# Exploring a nanobody against an ABM domain-containing protein

The target is an ABM domain-containing protein: MSPDLAVSAVQELAQLTIVPGSAGEFEAAFGKVLPALRSASGCLGAELLRSVDVPDTYVLRVDWARLEDHTEHFPASEAGQQVFEVLKSYCAGPPHVIHVATAGVNG

The starting nanobody, numbered sequentially along its chain: QVQLQESGGGLVQPGGSLRLSCAASGDVSNLFEIGWYRQSPGKQRELVATIFLSRPTGHVYSVKGRFTISRENAKNAWYLQMNSLKPEDTGVYYCHAKDGISRDSWGQGTQVTVSS

Computed backbone of the complex, before any changes:
Amino acid sequence: MSPDLAVSAVQELAQLTIVPGSAGEFEAAFGKVLPALRSASGCLGAELLRSVDVPDTYVLRVDWARLEDHTEHFPASEAGQQVFEVLKSYCAGPPHVIHVATAGVNG
Amino acid sequence: QVQLQESGGGLVQPGGSLRLSCAASGDVSNLFEIGWYRQSPGKQRELVATIFLSRPTGHVYSVKGRFTISRENAKNAWYLQMNSLKPEDTGVYYCHAKDGISRDSWGQGTQVTVSS
């Protein structure tokens, strides 16, 4: 792994709370935009994770080559707009987003 | 990012009214939540009112029934109508927006002073 990619790579963790009763429709709608998200510039992978213990709650996990690919390029992209439209249709509140990298303790 | 500018603050007597305005510019197309916060002297900034997309979603108990938040999408603006003002409403009022990737934007604040 090159030093620049290892230093810059980050994981987006976006917690999404969905309008109660809409989970099936949300998953279907998100599935339609997932290919666009996976093809977005700097996206190294993306998964929608469903909470097993908190109803109507998901975590969108996206690996980005650089933080800026998510925070600057994605919102301006067609893929970003498609994803935001699904979130606007189904979210009960604003997404909660952090960006993480492997902590040094994990070696 | 979004740039926010407040206006409409000032000095008012108890029982009076003020209307605060927030004008938004920049990347306004992806705002998920907008609202108003305030900070009284010596206290932490606190939520006053919010709208998530088109739904009003939050009020502090002490202002419920006296303050109304509204949004004018055509102007990228939102407002706080403040009625029946009390001295404890004195503080700096900040407009706030949160976008689809959870970034917060804040105005510089407008002073509201309610004084006998």

Every binding outcome here is computed from predicted structures, and nothing is measured.

## 1. Arg103→Leu

Would the binder bind better or worse after Arg103→Leu? Worse, according to the prediction. In the binder's CDR3 loop, Arg103 hydrogen-bonds to the backbone of target Thr71. Leucine's side chain cannot donate that bond and finds no lasting contact, which probably explains the loss. The starting design stays as the parent.

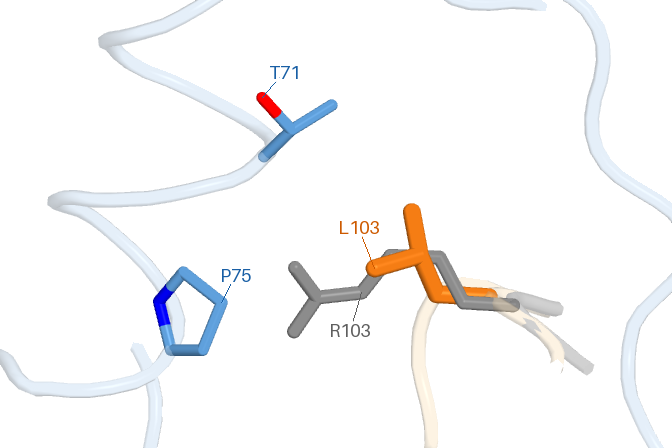
Arg103→Leu near target Thr71 and Pro75, with the old side chain gray, the new one orange and the target's residues blue. Each close-up shows one of several predicted models, with close polar atoms joined by dashes; a bond that most other predictions lack is treated as absent in the text.

## 2. Asn30→Ile

Is Asn30→Ile likely to strengthen binding? Yes, the model predicts a gain. This CDR1 position rests against target Phe84 both before and after. The partner is unchanged, but a hydrophobic isoleucine plausibly suits an aromatic ring better than a polar amide does. This mutant becomes the parent.

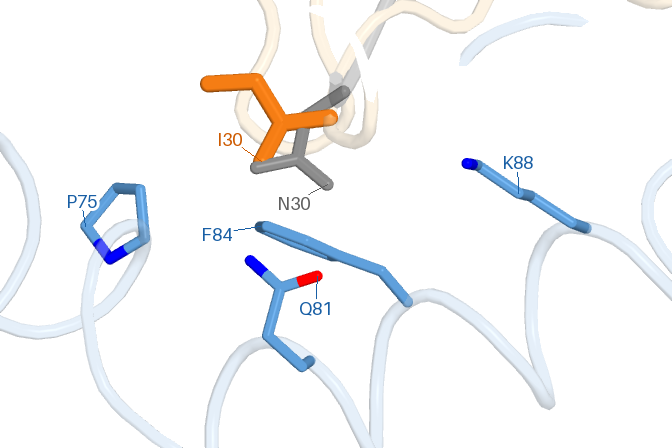
Asn30→Ile with target Pro75, Gln81, Phe84 and Lys88.

## 3. Phe32→Trp

What does Phe32→Trp do to binding strength? Predicted strength is essentially unaffected. Either CDR1 ring lies against target Phe84, Leu87, Lys88 and Pro95. Binder Arg55 gains a hydrogen bond to the target's Cys91 backbone, while binder Ser29 loses its bond to Lys88 and Ile30 leaves Phe84. These shifts may cancel out, and the parent keeps phenylalanine.

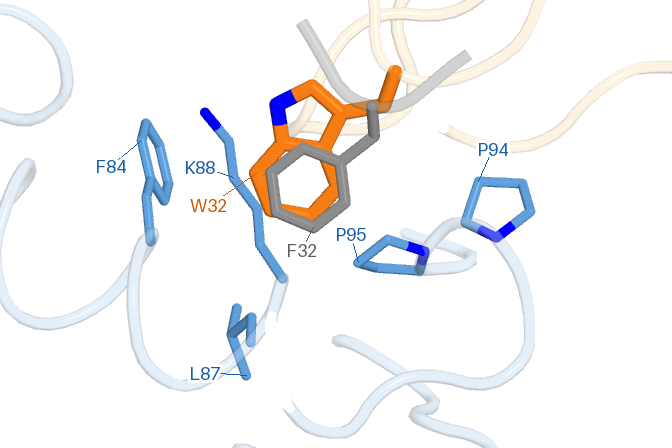
Phe32→Trp among target Phe84, Leu87, Lys88, Pro94 and Pro95.

## 4. Phe32→Tyr

Would binding be better or worse after Phe32→Tyr? Far worse, the prediction says. The model no longer places the binder reliably, so there are no new contacts to read. Since the larger tryptophan is tolerated, size alone is an unlikely cause. Tyrosine's hydroxyl may be costly to bury beside target Phe84 and Leu87.

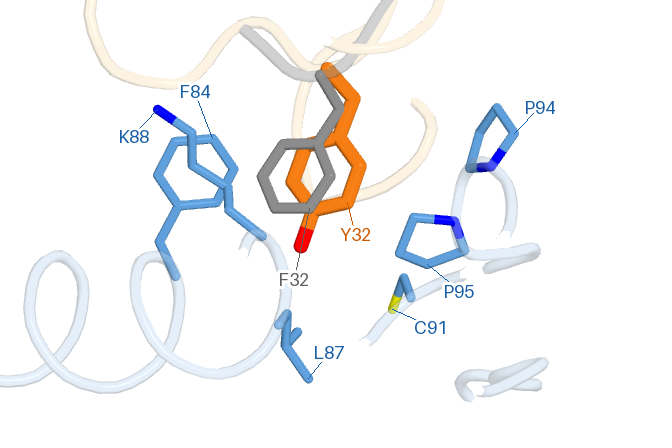
Phe32→Tyr with target residues including Phe84, Leu87, Cys91 and Pro95.

## 5. Ile101→Gln

Is Ile101→Gln likely to tighten binding? No, it is predicted to weaken it greatly. In the parent, this CDR3 isoleucine nestles against target His70, Thr71, Pro75 and Phe84. With glutamine, the binder's position becomes uncertain. A polar amide is presumably a poor substitute for a branched hydrocarbon against those rings.

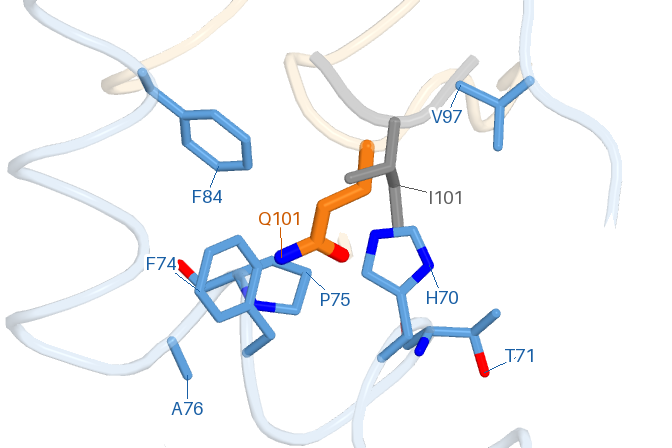
Ile101→Gln, laid onto the parent's pose, near target His70, Thr71, Pro75 and Phe84.

## 6. Leu31→Gln

How does Leu31→Gln affect binding strength? Computed strength stays about the same. Leu31 in CDR1 only grazes target Lys88, and glutamine makes no persistent contact, while binder Arg103 picks up target Pro75. In this parent, the leucine seems to contribute little. The replacement is not kept.

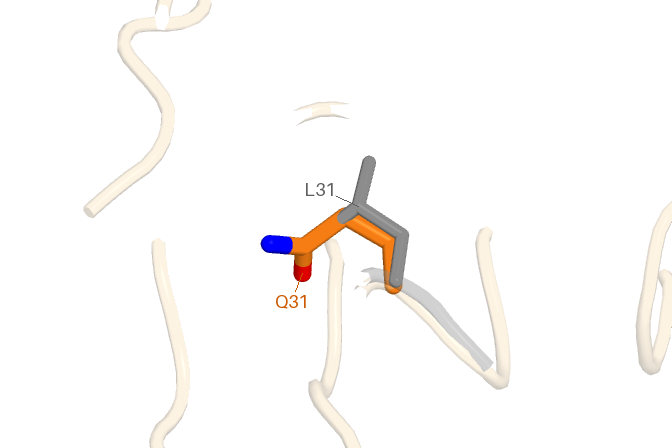
Leu31→Gln, with no target residue close enough to draw.

## 7. Ile101→Ala

Would the binder do better or worse with Ile101→Ala? Much worse, by prediction. As with glutamine, no dependable arrangement of the complex emerges. Alanine is nonpolar but probably too short to fill the space between target His70, Thr71, Pro75 and Phe84, suggesting that this site depends on shape as well as hydrophobicity.

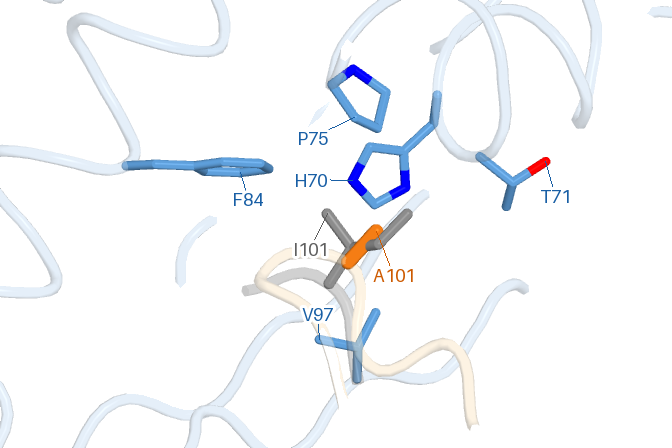
Ile101→Ala with target His70, Thr71, Pro75, Phe84 and Val97.

## 8. Ser29→Arg

Is Ser29→Arg likely to improve binding? No, it is expected to be neutral. Both versions of this CDR1 residue hydrogen-bond to target Gln81 and use their backbone to bond to target Lys88. Arginine's length and charge bring no new partner, and the parent retains serine.

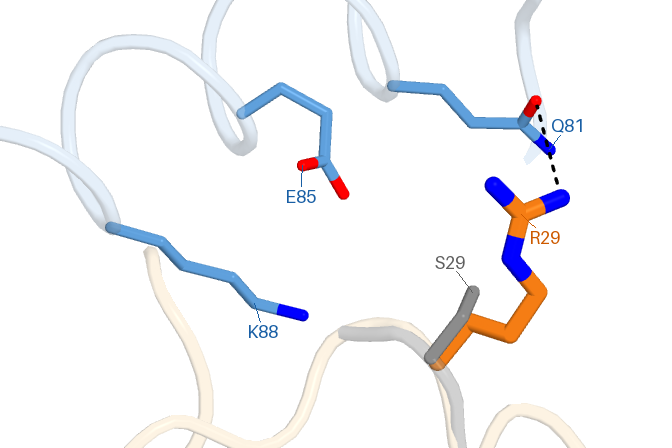
Ser29→Arg beside target Gln81, Glu85 and Lys88.

## 9. Lys98→Val

What is the impact of Lys98→Val? Predicted binding strength increases greatly. Lys98 in CDR3 leans on target Pro94, which valine only brushes, so the benefit appears indirect. Binder Leu31 gains a backbone hydrogen bond to target Lys88, binder Phe32 reaches Pro94, and Arg55 in CDR2 forms a salt bridge with target Glu85. Binder Leu53 eases away from Lys88.

Trading a long, charged side chain for a compact one may let the neighboring loops settle more closely onto the target. This mutant becomes the parent, carrying both Ile30 and Val98.

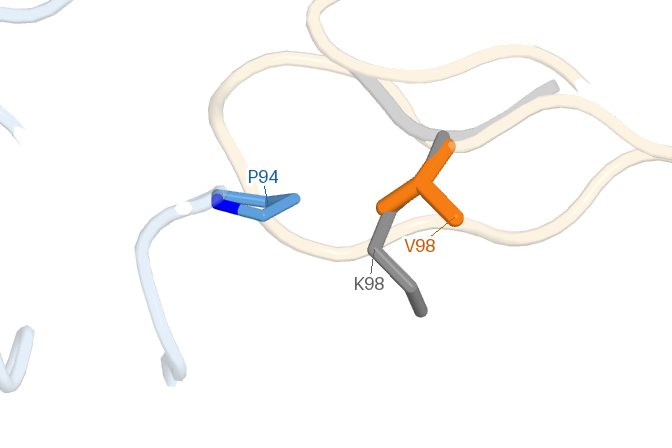
Lys98→Val next to target Pro94.

## 10. Phe52→Tyr

Would binding be stronger or weaker after Phe52→Tyr? Far weaker, in the model. Phe52 in CDR2 covers the target loop of Cys91, Ala92, Gly93 and Pro94, whereas tyrosine holds no stable contact. Binder Arg55 also gives up its salt bridge to target Glu85 and touches Ser89. The added hydroxyl may not fit where the ring meets this loop.

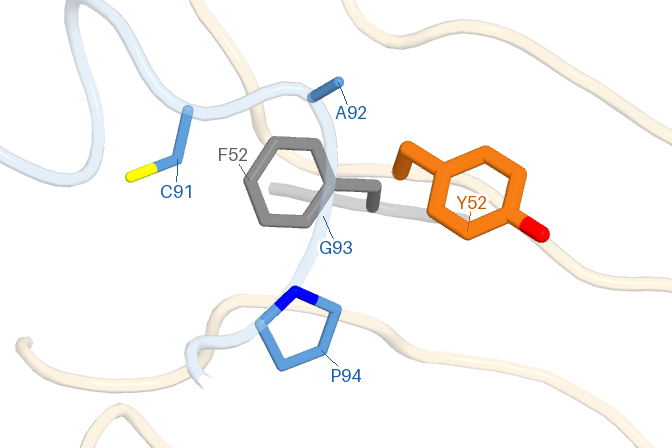
Phe52→Tyr with target Cys91, Ala92, Gly93 and Pro94.

## 11. Leu31→Asp

Is Leu31→Asp likely to strengthen binding? No, a large drop is predicted. The backbone hydrogen bond from binder position 31 to target Lys88 disappears, as do binder Arg55's salt bridge to Glu85 and backbone bond to Lys88. Aspartate has the same backbone atoms as leucine, so its side chain probably acts by changing how CDR1 sits.

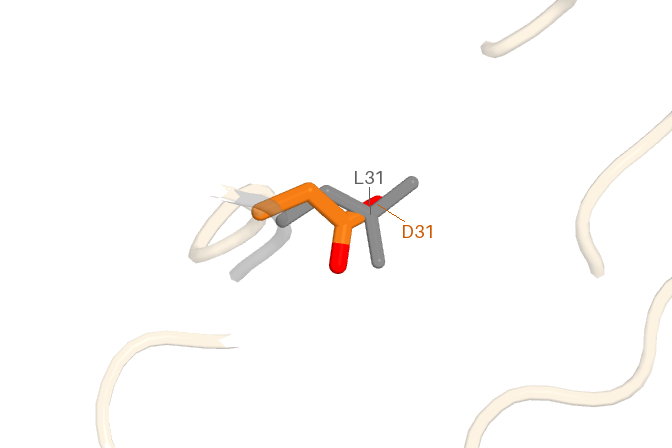
Leu31→Asp, with no target residue near enough to show.

## 12. Ser54→Leu

How does Ser54→Leu change binding strength? Modelled strength falls sharply. This CDR2 serine hardly reaches target Lys88, while leucine presses against Lys88 and Gly93. Binder Arg55 and Pro56 also gain contacts with target Ser89. However, binder Phe52 loses target Cys91, Ala92 and Gly93, suggesting that the extra bulk displaces something more valuable than it adds.

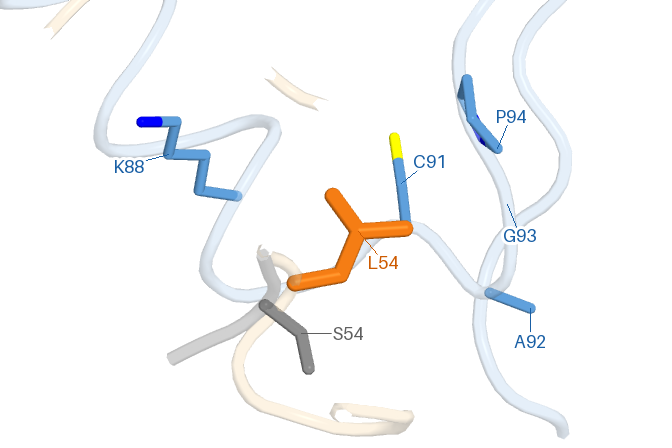
Ser54→Leu near target Lys88, Cys91, Ala92, Gly93 and Pro94.

## 13. Leu53→Phe

Would the binder bind better or worse after Leu53→Phe? Much worse, as computed. The new CDR2 ring rests on target Lys88, which leucine only skims, and binder Val98 closes in on target Pro94. Yet binder Arg55 loses its Glu85 salt bridge and its backbone bond to Lys88. Making room for the ring may shift the loop.

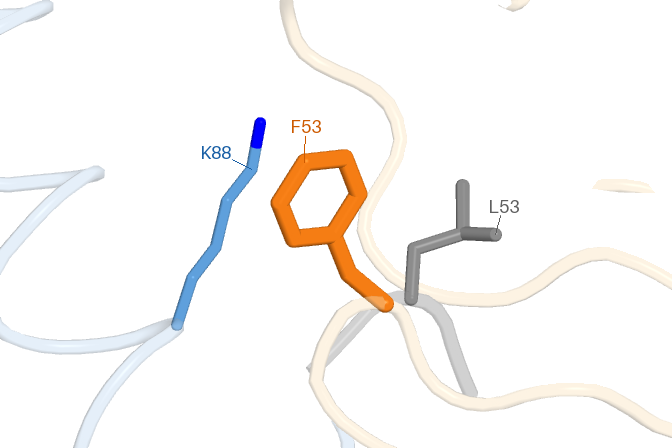
Leu53→Phe beside target Lys88.

## 14. Gly100→Ala

Is Gly100→Ala likely to help binding? No, it is expected to weaken it substantially. This CDR3 glycine lightly touches target Phe84, Pro95 and Val97. Alanine sits against Phe84, but binder Phe32 loses that same partner, Glu33 leaves target Pro94, and Arg55 loses its salt bridge. Despite new contacts from binder Ser54, even a methyl group seems to crowd the interface.

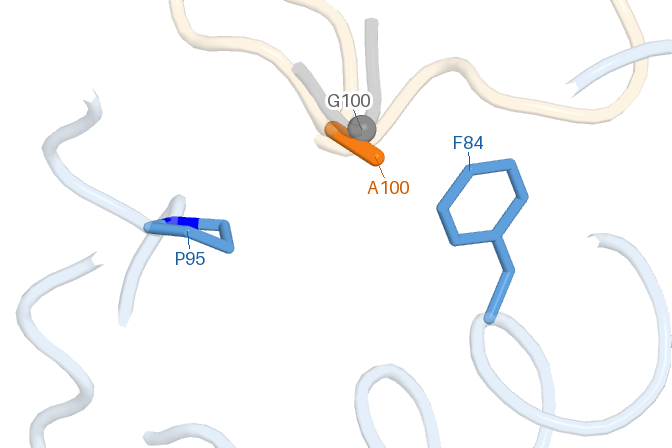
Gly100→Ala with target Phe84 and Pro95.

## 15. Glu33→Asn

What effect does Glu33→Asn have on binding? Predicted strength decreases steeply. Both CDR1 side chains lie against target Pro94, so the local contact does not explain the result. Elsewhere, binder Leu31 and Arg55 lose their backbone bonds to target Lys88, and the salt bridge to Glu85 breaks. Glutamate may help position the loops indirectly.

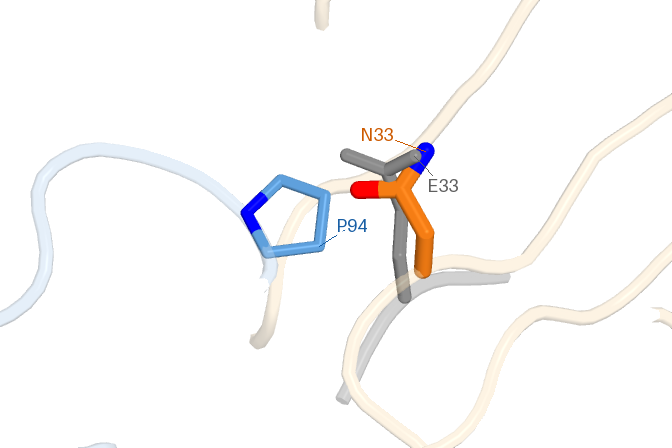
Glu33→Asn next to target Pro94.

## 16. Ile101→Phe

Would the nanobody bind more or less tightly after Ile101→Phe? Far less tightly, the model predicts. In this parent, the isoleucine contacts target His70 and Thr71, and phenylalanine adds Pro75 and Phe84. Across the interface, though, binder Phe52 comes away from target Cys91, Ala92 and Gly93. The larger ring may tilt the binder, improving one patch at another's expense.

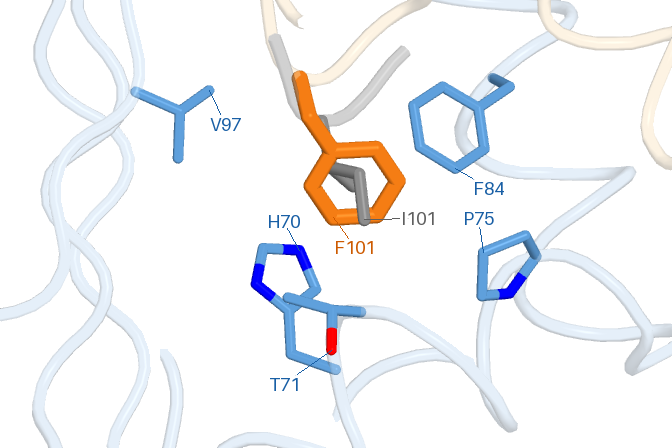
Ile101→Phe among target His70, Thr71, Pro75, Phe84 and Val97.

## 17. Ser29→His

Is Ser29→His likely to strengthen binding? No, the prediction is much weaker binding. Histidine keeps the backbone bond to target Lys88, lies against Gln81 and hydrogen-bonds to the Pro75 backbone. Meanwhile, binder Arg55 loses its backbone bond and packing with Lys88. Arginine is tolerated at position 29 in the earlier parent, so ring shape or the changed background may matter more than size.

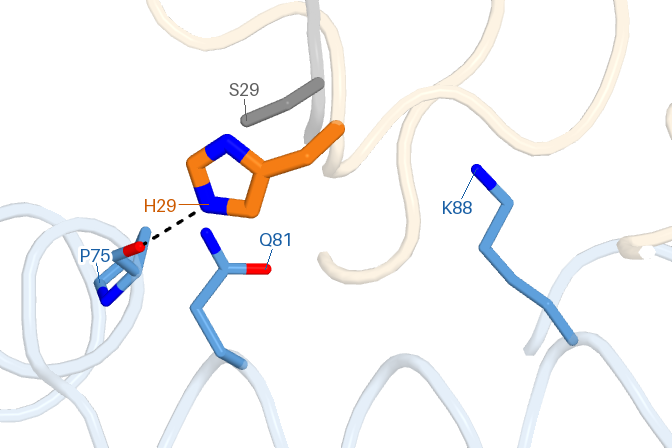
Ser29→His with target Pro75, Gln81 and Lys88.

## 18. Leu31→Gln

What does Leu31→Gln do now that the parent carries Val98? Computed binding strength drops greatly. Binder position 31 loses its backbone bond to target Lys88, Ile30 leaves target Pro75, and Arg55 loses its bonds to target Glu85 and Lys88. The same replacement is neutral in mutant 6, plausibly because that parent has yet to form much of this network.

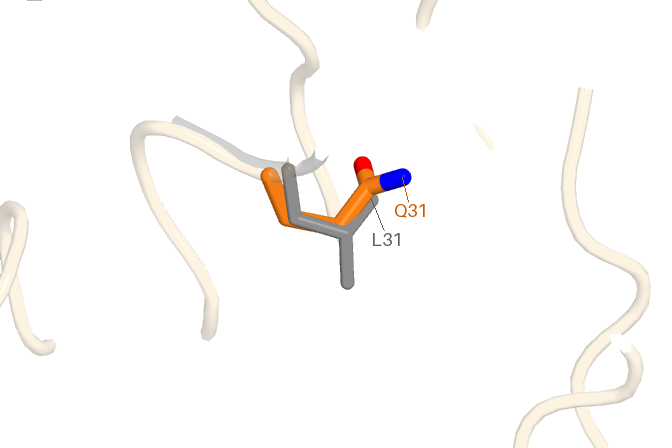
Leu31→Gln, with no target residue within drawing range.

## What the target wants

The best design carries Asn30→Ile and Lys98→Val. It has a confidently modelled interface and is predicted to bind far better than the starting nanobody.

Its sequence is: QVQLQESGGGLVQPGGSLRLSCAASGDVSILFEIGWYRQSPGKQRELVATIFLSRPTGHVYSVKGRFTISRENAKNAWYLQMNSLKPEDTGVYYCHAVDGISRDSWGQGTQVTVSS

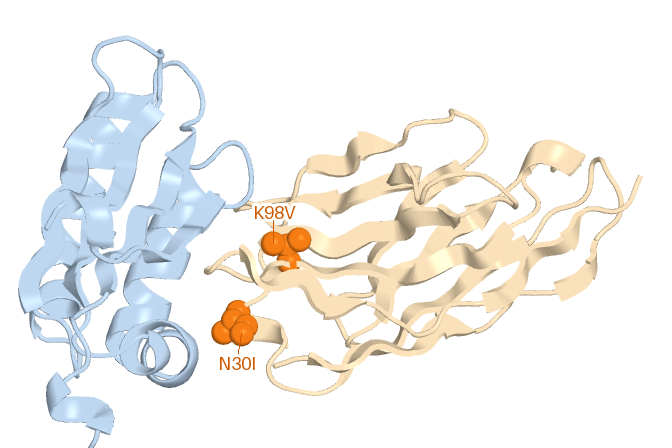
The whole final complex, with the target pale blue, the binder pale orange and the side chains from Asn30→Ile and Lys98→Val as orange spheres.

The predictions favor closely fitted hydrophobic side chains. On the binder, that means Ile30 against target Pro75 and Phe84, Phe32 between the target's Phe84 helix and Pro95 loop, Phe52 over target Cys91 to Pro94, and medium-sized Ile101 against target His70 and Thr71. They also favor compact valine over lysine at binder position 98, glycine at 100, and keeping Leu31 and Glu33.

Polar contacts surround this core. The backbones of binder Ser29, Leu31 and Arg55 bond to target Lys88, and binder Ser102 bonds to the backbone of target Pro95 and Val97. Binder Arg55 and Arg103 pair with target Glu85 and Glu72 respectively, with Arg103 also holding the Thr71 backbone.

On the binder, the predictions argue against tyrosine at 32 or 52, extra bulk at 53, 54 or 100, leucine at 103, and a tiny, polar or aromatic residue at 101. With Val98 present, they also disfavor histidine at 29 and polar residues at 31. Above all, they favor preserving the existing fit over adding a contact that dislodges Phe52 or Arg55.